The target is a winged helix-turn-helix transcriptional regulator from Eubacteriales, possibly a single domain of the full protein.

Target sequence: MVIIYHLSESHVLRFSELKRKMPQITEANLTKELRTLEAYGLIHWEVYREVPPRVEYSLTSIGTKFIPVLEAFETWALEYEAAQIESQS

The binder is a 117-residue nanobody, numbered sequentially along its chain rather than by an antibody scheme.

Starting sequence: QVQLVESGGGLVQAGGSLRLSCAASGITSSISRRAWYRQDPGKQRALVARIYLSGYTEYDDSVKGRFTISRDNAKNTVHLQMNSLKPEDTAVYYCNAADSETYEEYWGQGTQVTVSS

Co-folded model of the target and the binder:
């Protein structure tokens, strides 16, 4: 899901740019996550036939609409965590 | 090796229908999307419709509500049902498949669709 936020901020990113924004992720795991997001139609990639070839990633329309859903989940998760801390103190 | 063969093109009167088919061989799990594009002479190929692995679909605005992309997994075939055809739909239609691991795209040879007024 962090990938979706980076693409919303930058509009278009290459693989290496995503990797730099997410230094803890392995290249193999980044590839797997990108394939999953594309399989659901949340992101799109385009290859440009130049030398060397350039691959760019972007959000689809439905991918952009997913951002408010992610924000709602983050808000709920913060509330859940705060409630757990209060109940344990 | 991925090979794509289109069929179903032809001449049709405005308001008519055609169904395009794209038979594929060599499809692998890394093929993450299938699509139809169309091309006027001297112009770039333009997206018409796309279908992702999950079944999620996208359409160009000019064809929404008139065209439907679908797939038949048993036959490795993708279809484009084209209804309410207009003369401006006249083009060569190409099917496309894309590999998300290699970033290779595969294209058919194209099928002509001609819509007469």
């Amino acid at each position: 899901m962090v990938i979706i936020y980076h693409l919303s901020e930058s509009h278009v990113l290459r693989f290496s740019e995503l990797k730099r924004k997410m230094p803890q992720i392995t290249e193999a795991n980044l590839t797997k996550e990108l394939r999953t997001l594309e399989a659901y139609g949340l992101i799109h990639w385009e290859v440009y036939r130049e030398v060397p070839p350039r691959v760019e990633y972007s959000l689809t329309s439905i991918g952009t609409k997913f951002i408010p859903v992610l924000e709602a989940f983050e808000t709920w998760a913060l509330e859940y965590e705060a409630a757990q801390i209060e109940s344990q103190s | 090796q991925v090979q794509l063969v289109e069929s179903g093109g032809g001449l049709v009167q405005a308001g008519g229908s055609l169904r395009l088919s794209c038979a594929a061989s060599g499809i692998t799990s890394s093929i993450s999307r299938r699509a139809w594009y169309r091309q006027d002479p001297g112009k770039q190929r333009a997206l018409v419709a796309r279908i992702y692995l999950s079944g999620y679909t996208e359409y160009d605005d000019s064809v929404k509500g008139r065209f439907t992309i679908s797939r038949d997994n048993a036959k490795n075939t993708v279809h484009l049902q084209m209804n309410s055809l207009k003369p401006e739909d006249t083009a060569v239609y190409y099917c496309n498949a894309a590999d998300s691991e290699t970033y290779e795209e595969y294209w058919g040879q194209g099928t002509q669709v001609t819509v007469s007024s």

The site on the target includes a helix bearing Arg35, Glu38, Ala39 and Tyr40, a turn at Gly41, strands bearing His44, Trp45, Val47, Val55 and Tyr57, and the stretch from Thr60 to Ile62. The nanobody's CDR1 loop meets Glu38 and Trp45, CDR2 covers the end of the helix, and CDR3 reaches Arg35 and the strands. All structures and binding outcomes here are computed, not measured. Each variant is made from, and compared with, the best design so far, called the baseline.

Up, down, or flat: binding after Ser32 to His in CDR1 and Glu104 to Met in CDR3?

Prediction: Flat. His32 keeps serine's hydrogen bond to target Glu38 and adds some packing against it. Met104 only grazes target Arg49, where the glutamate had no steady partner. New hydrogen bonds from binder Arg33 and Leu53 bring no clear benefit, and the baseline stays.

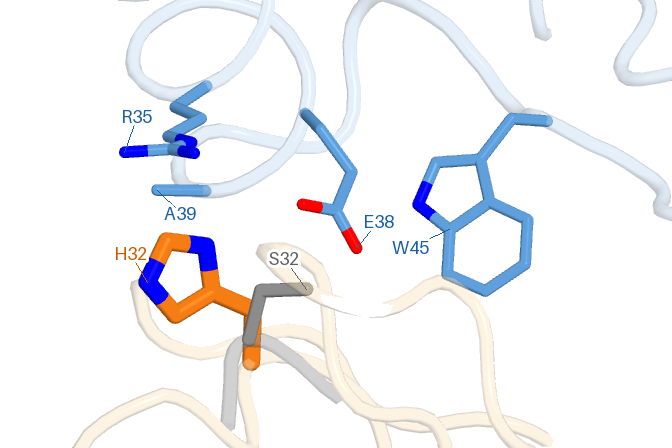
Ser32 to His near target Arg35, Glu38, Ala39 and Trp45, with the old side chain gray, the new one orange and target residues blue. In every panel, a dashed line is a polar contact in that particular model; only those that persist from model to model count as bonds in the text.

Is binding gained or reduced with Tyr52 to Asn and Ser54 to Ile in CDR2, plus Glu101 to Tyr in CDR3?

Prediction: Reduced, by a lot, and the nanobody cannot be placed reliably. In the baseline, Tyr52 lies against target Glu38 and Gly41, Ser54 hydrogen-bonds to the backbone of target Ala39, and Glu101 forms a salt bridge with target Arg35. Losing the ring, the hydroxyl or the charge could each matter.

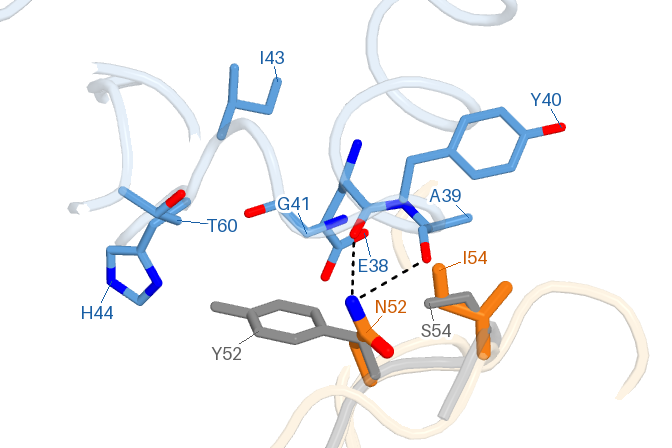
Tyr52 to Asn and Ser54 to Ile beside target Glu38, Ala39, Tyr40 and Gly41.

Which direction does binding move with Ser29 to Thr in CDR1, Tyr52 to Phe and, in CDR3, Tyr103 to His?

Prediction: Downward, with no trustworthy pose to inspect. Ser29 has no steady contact to lose. Phe52 retains a ring without its hydroxyl, while His103 puts a smaller, more polar ring where tyrosine rested on target Trp45 and Val55 and hydrogen-bonded to target Tyr57. The effects cannot be separated.

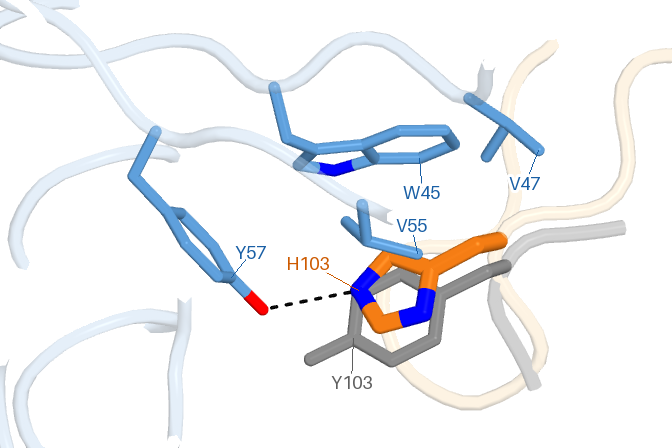
Tyr103 to His beside target Trp45, Val47, Val55 and Tyr57.

Does Tyr52 to His, on its own, weaken or strengthen binding to the target?

Prediction: Weakens. Histidine still touches target Gly41, but trades packing against target Glu38 for a hydrogen bond to its backbone. The larger tyrosine probably covers this surface better, and the new bond does not compensate.

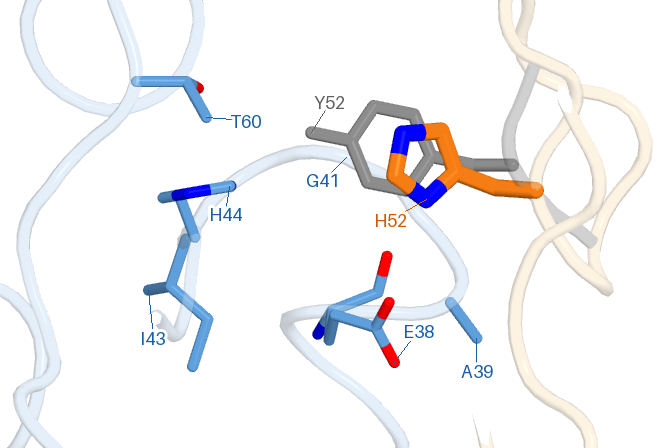
Tyr52 to His near target Glu38, Gly41, His44 and Thr60.

Up, down, or flat: binding after Tyr56 to Ile in CDR2?

Prediction: Up. Tyrosine leaned on target Ile62, whereas isoleucine sits against target Gly41. Binder Arg33 and Tyr52 also gain hydrogen bonds to target His44, and binder Arg50 comes to rest against it. Glycine has no side chain, so a compact hydrophobic neighbor may let the loop settle closer. This variant becomes the baseline.

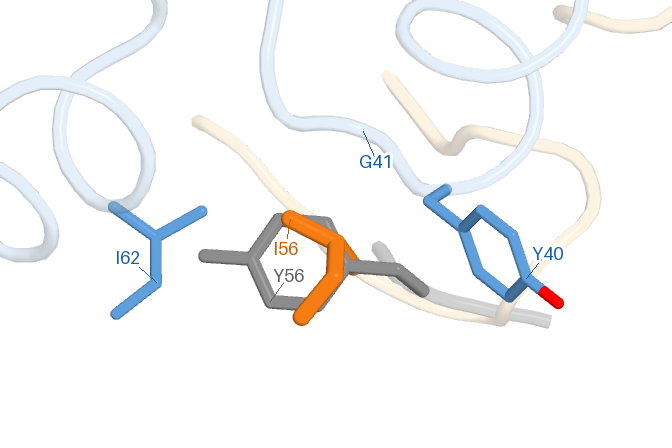
Tyr56 to Ile near target Tyr40, Gly41 and Ile62.

Is binding gained or reduced with Ser32 to His, Ser54 to Val and Tyr103 to Val?

Prediction: Greatly reduced. His32 keeps the bond to target Glu38 and adds contacts with target Arg35 and Ala39. Val54 retains the backbone-to-backbone bond with target Ala39 but lacks serine's side-chain bonds. Val103 still touches target Trp45, Val47 and Val55, without the bond to Tyr57, and binder Glu58 loses its bond to the backbone of target Ser61. Since His32 appeared in a neutral variant, the valines are the likelier causes.

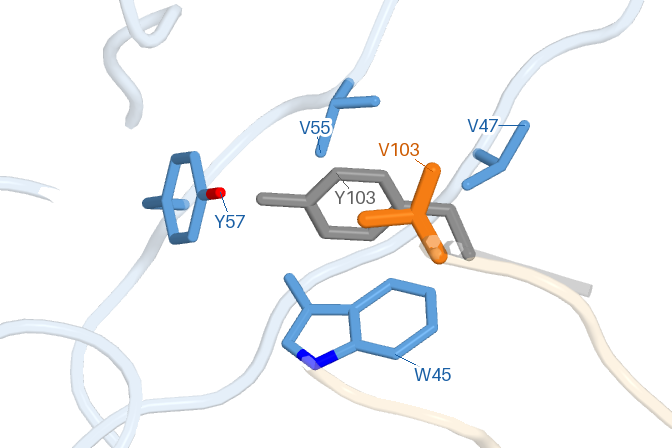
Tyr103 to Val beside target Trp45, Val47, Val55 and Tyr57.

Which direction does binding move with Tyr103 to Pro?

Prediction: Downward. Proline touches target Trp45 and Val55 but reaches neither Val47 nor Tyr57. Binder Glu105 gains contact with target Trp45, while binder Arg33 loses its bond to target His44. Proline's small ring probably covers this hydrophobic patch less well than an aromatic one, and it also constrains the loop's backbone.

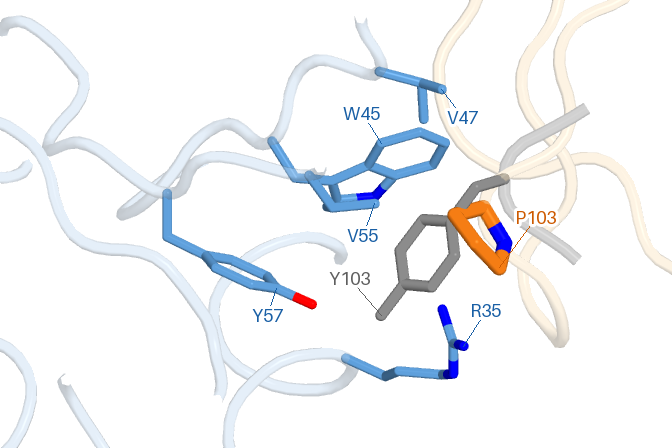
Tyr103 to Pro near target Trp45, Val47, Val55 and Tyr57.

Does Tyr52 to Lys weaken or strengthen binding to the target?

Prediction: Weakens it sharply, leaving the pose uncertain. In the current baseline, Tyr52 lies against target Glu38, Gly41 and Thr60 and hydrogen-bonds to target His44. A positive charge near Glu38 might look attractive, but a flexible lysine apparently cannot replace the broad ring and its hydroxyl.

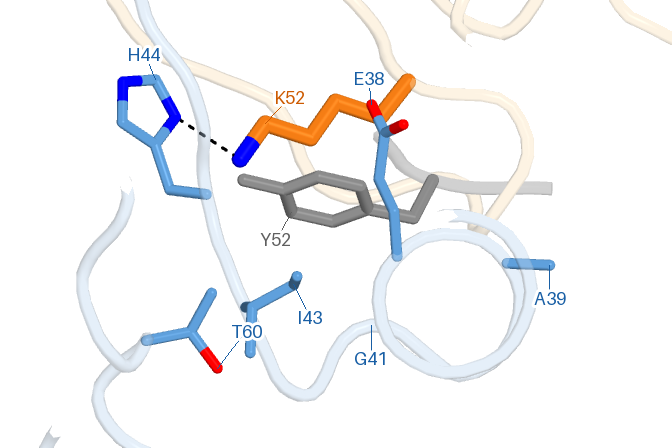
Tyr52 to Lys near target Glu38, Gly41, His44 and Thr60.

Up, down, or flat: binding after Ser100 to Asp and Glu105 to Leu, both in CDR3?

Prediction: Up. Ser100 hardly reached the target, but Asp100 forms a salt bridge with target Arg35 and touches Trp45, despite lying near the like-charged Glu38. Leu105 removes a negative charge close to target Glu46 and nestles against target Trp45 and Val47. Either substitution could supply the gain, which survives the loss of binder Arg33's bond to target His44. Both enter the baseline.

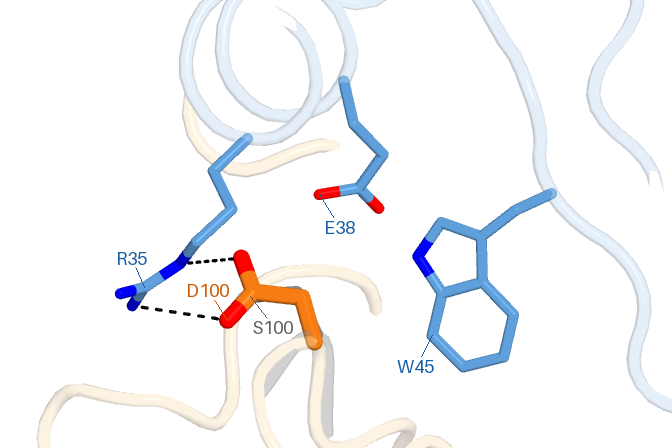
Ser100 to Asp near target Arg35, Glu38 and Trp45.

Is binding gained or reduced with Thr28 to Val and Ser32 to Thr in CDR1, plus Tyr103 to Phe?

Prediction: Neither; it is about unchanged. Position 28 has no steady contact before or after, and Thr32 preserves the hydrogen bond to target Glu38. Phe103 stays on target Trp45 and Val55 but gives up Val47 and the bond to Tyr57, and binder Asp100 slips off target Trp45. This suggests the ring at 103 matters more than the hydroxyl. The baseline is kept.

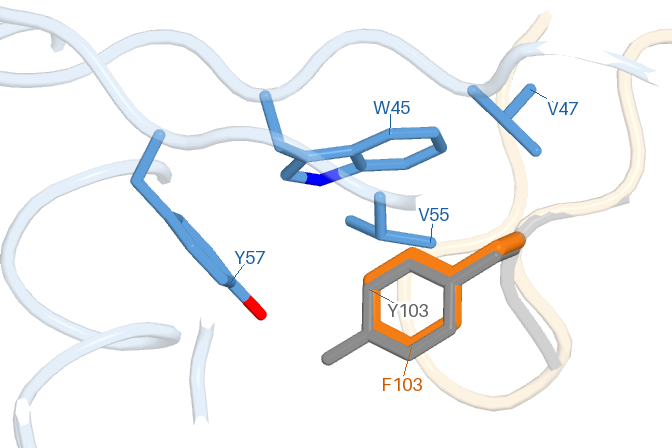
Tyr103 to Phe beside target Trp45, Val47, Val55 and Tyr57.

Which direction does binding move with Ser54 to Val and Glu58 to Val, both in CDR2?

Prediction: Downward. Val54 rests on target Ala39 and Tyr40 but forfeits serine's side-chain bonds to their backbone, while Val58 loses glutamate's contact with target Thr60. Binder Leu53 gains a backbone bond to target Ala39, evidently too little to offset the cost of one or both valines.

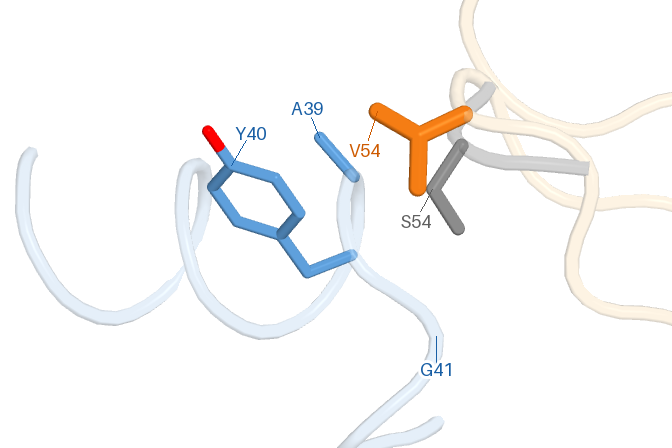
Ser54 to Val beside target Ala39, Tyr40 and Gly41.

Do Arg33 to Ile in CDR1 and Glu101 to Tyr weaken or strengthen binding to the target?

Prediction: They weaken it severely, and no dependable pose emerges. Arg33 formed a salt bridge with target Glu38, lay against target His44 and Trp45, and hydrogen-bonded to the Trp45 backbone. Glu101 paired with target Arg35. Neither replacement is charged, so lost charge pairing is a plausible cause, though the share of each is unknown.

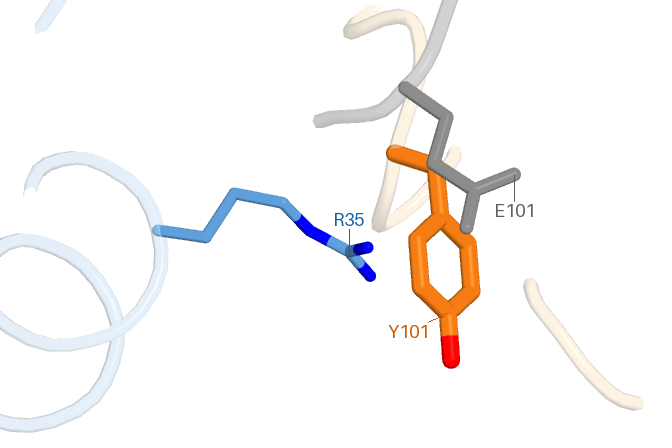
Glu101 to Tyr near target Arg35, with the variant laid onto the earlier design's pose.

Up, down, or flat: binding after Tyr52 to Glu and its CDR2 neighbor Leu53 to Trp?

Prediction: Far down, with no convincing placement on the target. Glu52 removes the ring and would bring negative charge toward target Glu38. Trp53 adds bulk where leucine fitted against target Ala39. The earlier results at position 52 suggest that losing tyrosine could be enough, so tryptophan's part remains open.

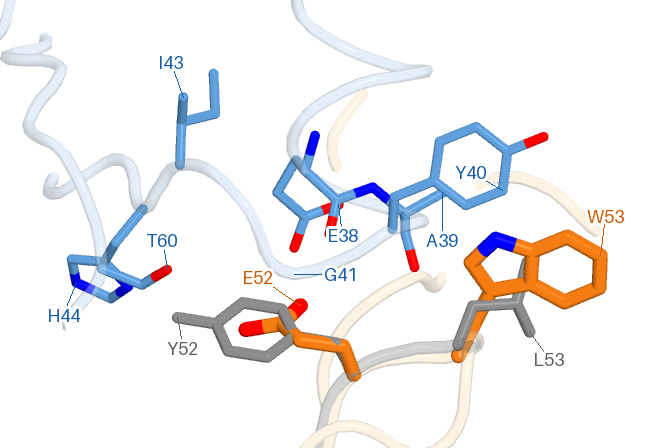
Tyr52 to Glu and Leu53 to Trp near target Glu38, Ala39, Gly41 and His44, with the variant laid onto the earlier design's pose.

Is binding gained or reduced with Glu58 to Ser and, in CDR3, Ala98 to Met?

Prediction: Heavily reduced, and the pose is again unreliable. Glu58 touched target Thr60, and Ala98 sat against target Trp45. Where a methyl group already reaches the target, methionine may have no room, although the shorter side chain at 58 could also contribute.

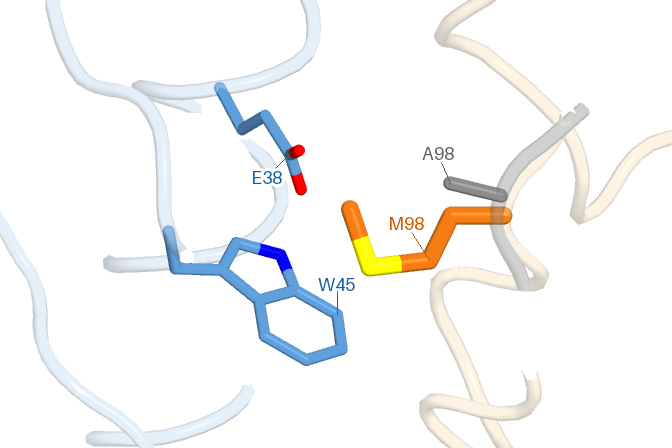
Ala98 to Met near target Glu38 and Trp45.

Which direction does binding move with Arg34 to Met in CDR1, Ser54 to Met and Tyr103 to Phe?

Prediction: Upward. Position 34 has no steady target contact in either form. Met54 loses serine's side-chain bonds but keeps the backbone bond to target Ala39 and lies across Ala39 and Tyr40. Binder Leu53 gains a backbone bond to target Ala39, and binder Ile56 reaches target Tyr40. Phe103 holds target Trp45 and Val55 but not Val47 or Tyr57, while binder Glu58 and Asp100 lose touch with target Thr60 and Trp45, respectively. Phe103 appeared in a neutral variant, which points toward the methionines without isolating either. All three join the baseline.

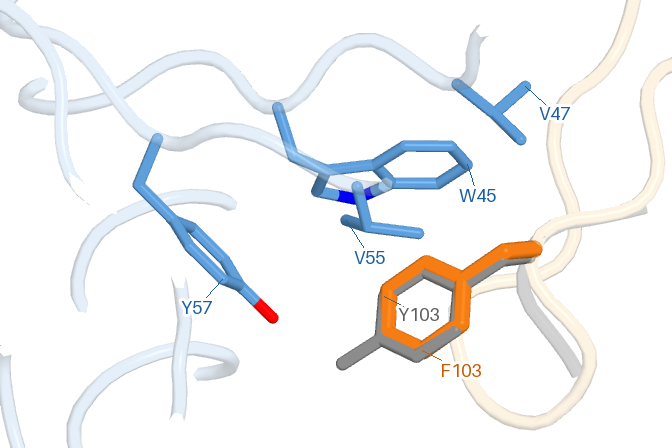
Tyr103 to Phe beside target Trp45, Val47, Val55 and Tyr57.

Do Met54 to Val and Asp100 to Tyr weaken or strengthen binding to the target?

Prediction: They weaken it greatly. Tyr100 touches target Arg35 but cannot keep aspartate's salt bridge. Val54 contacts target Ala39 and Tyr40 as methionine did, and binder Glu58 regains target Thr60. The lost salt bridge is the visible suspect. However, every variant with valine or isoleucine at 54 fares worse, so branching next to the backbone may also fit poorly there.

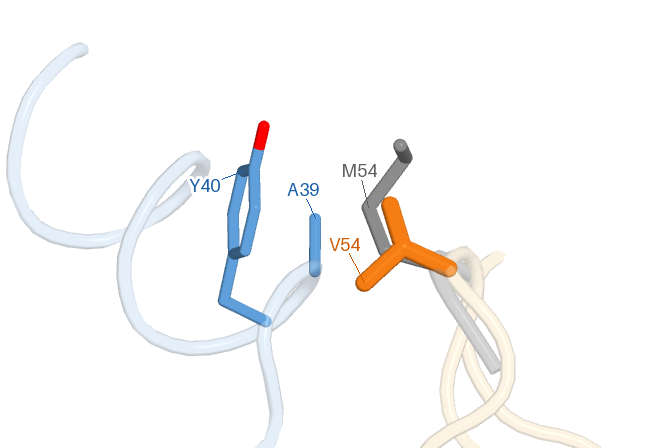
Met54 to Val beside target Ala39 and Tyr40.

The best design overall carries Arg34 to Met, Ser54 to Met, Tyr56 to Ile, Ser100 to Asp, Tyr103 to Phe and Glu105 to Leu. Its interface is confidently modelled, and its predicted binding is far better than that of the starting nanobody.

Final sequence: QVQLVESGGGLVQAGGSLRLSCAASGITSSISRMAWYRQDPGKQRALVARIYLMGITEYDDSVKGRFTISRDNAKNTVHLQMNSLKPEDTAVYYCNAADDETFELYWGQGTQVTVSS

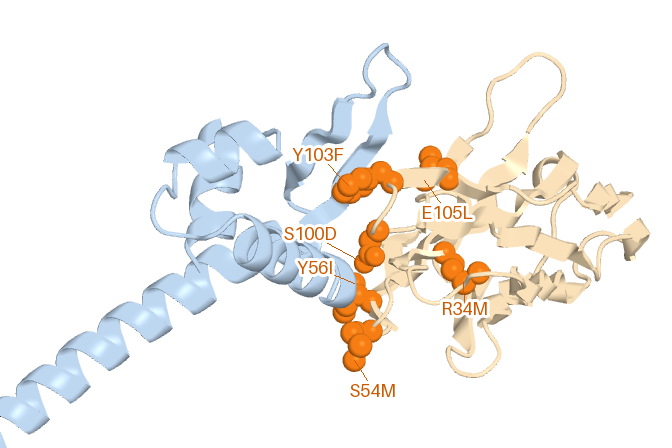
The whole final complex, with the target pale blue, the binder pale orange and the side chains that differ from the start shown as orange spheres.

For this target, the predictions favor complementary charges along the helix: binder Arg33 and a hydrogen-bonding residue at 32 facing target Glu38, and binder Asp100 and Glu101 facing target Arg35. Around target Ala39 to His44, they favor Tyr52, supported by Leu53, an unbranched Met54 and a compact hydrophobic Ile56. Over target Trp45, Val47 and Val55, they favor a small Ala98, phenylalanine or tyrosine at 103, and leucine at 105 in place of an acid near target Glu46.

The clearest things to avoid, because single substitutions show them, are replacing Tyr52 with histidine or lysine and putting proline at 103. Combined substitutions argue more tentatively against removing the salt bridges, placing valine or isoleucine at 54, shrinking the side chain at 58 or 103, and adding bulk at 53 or 98.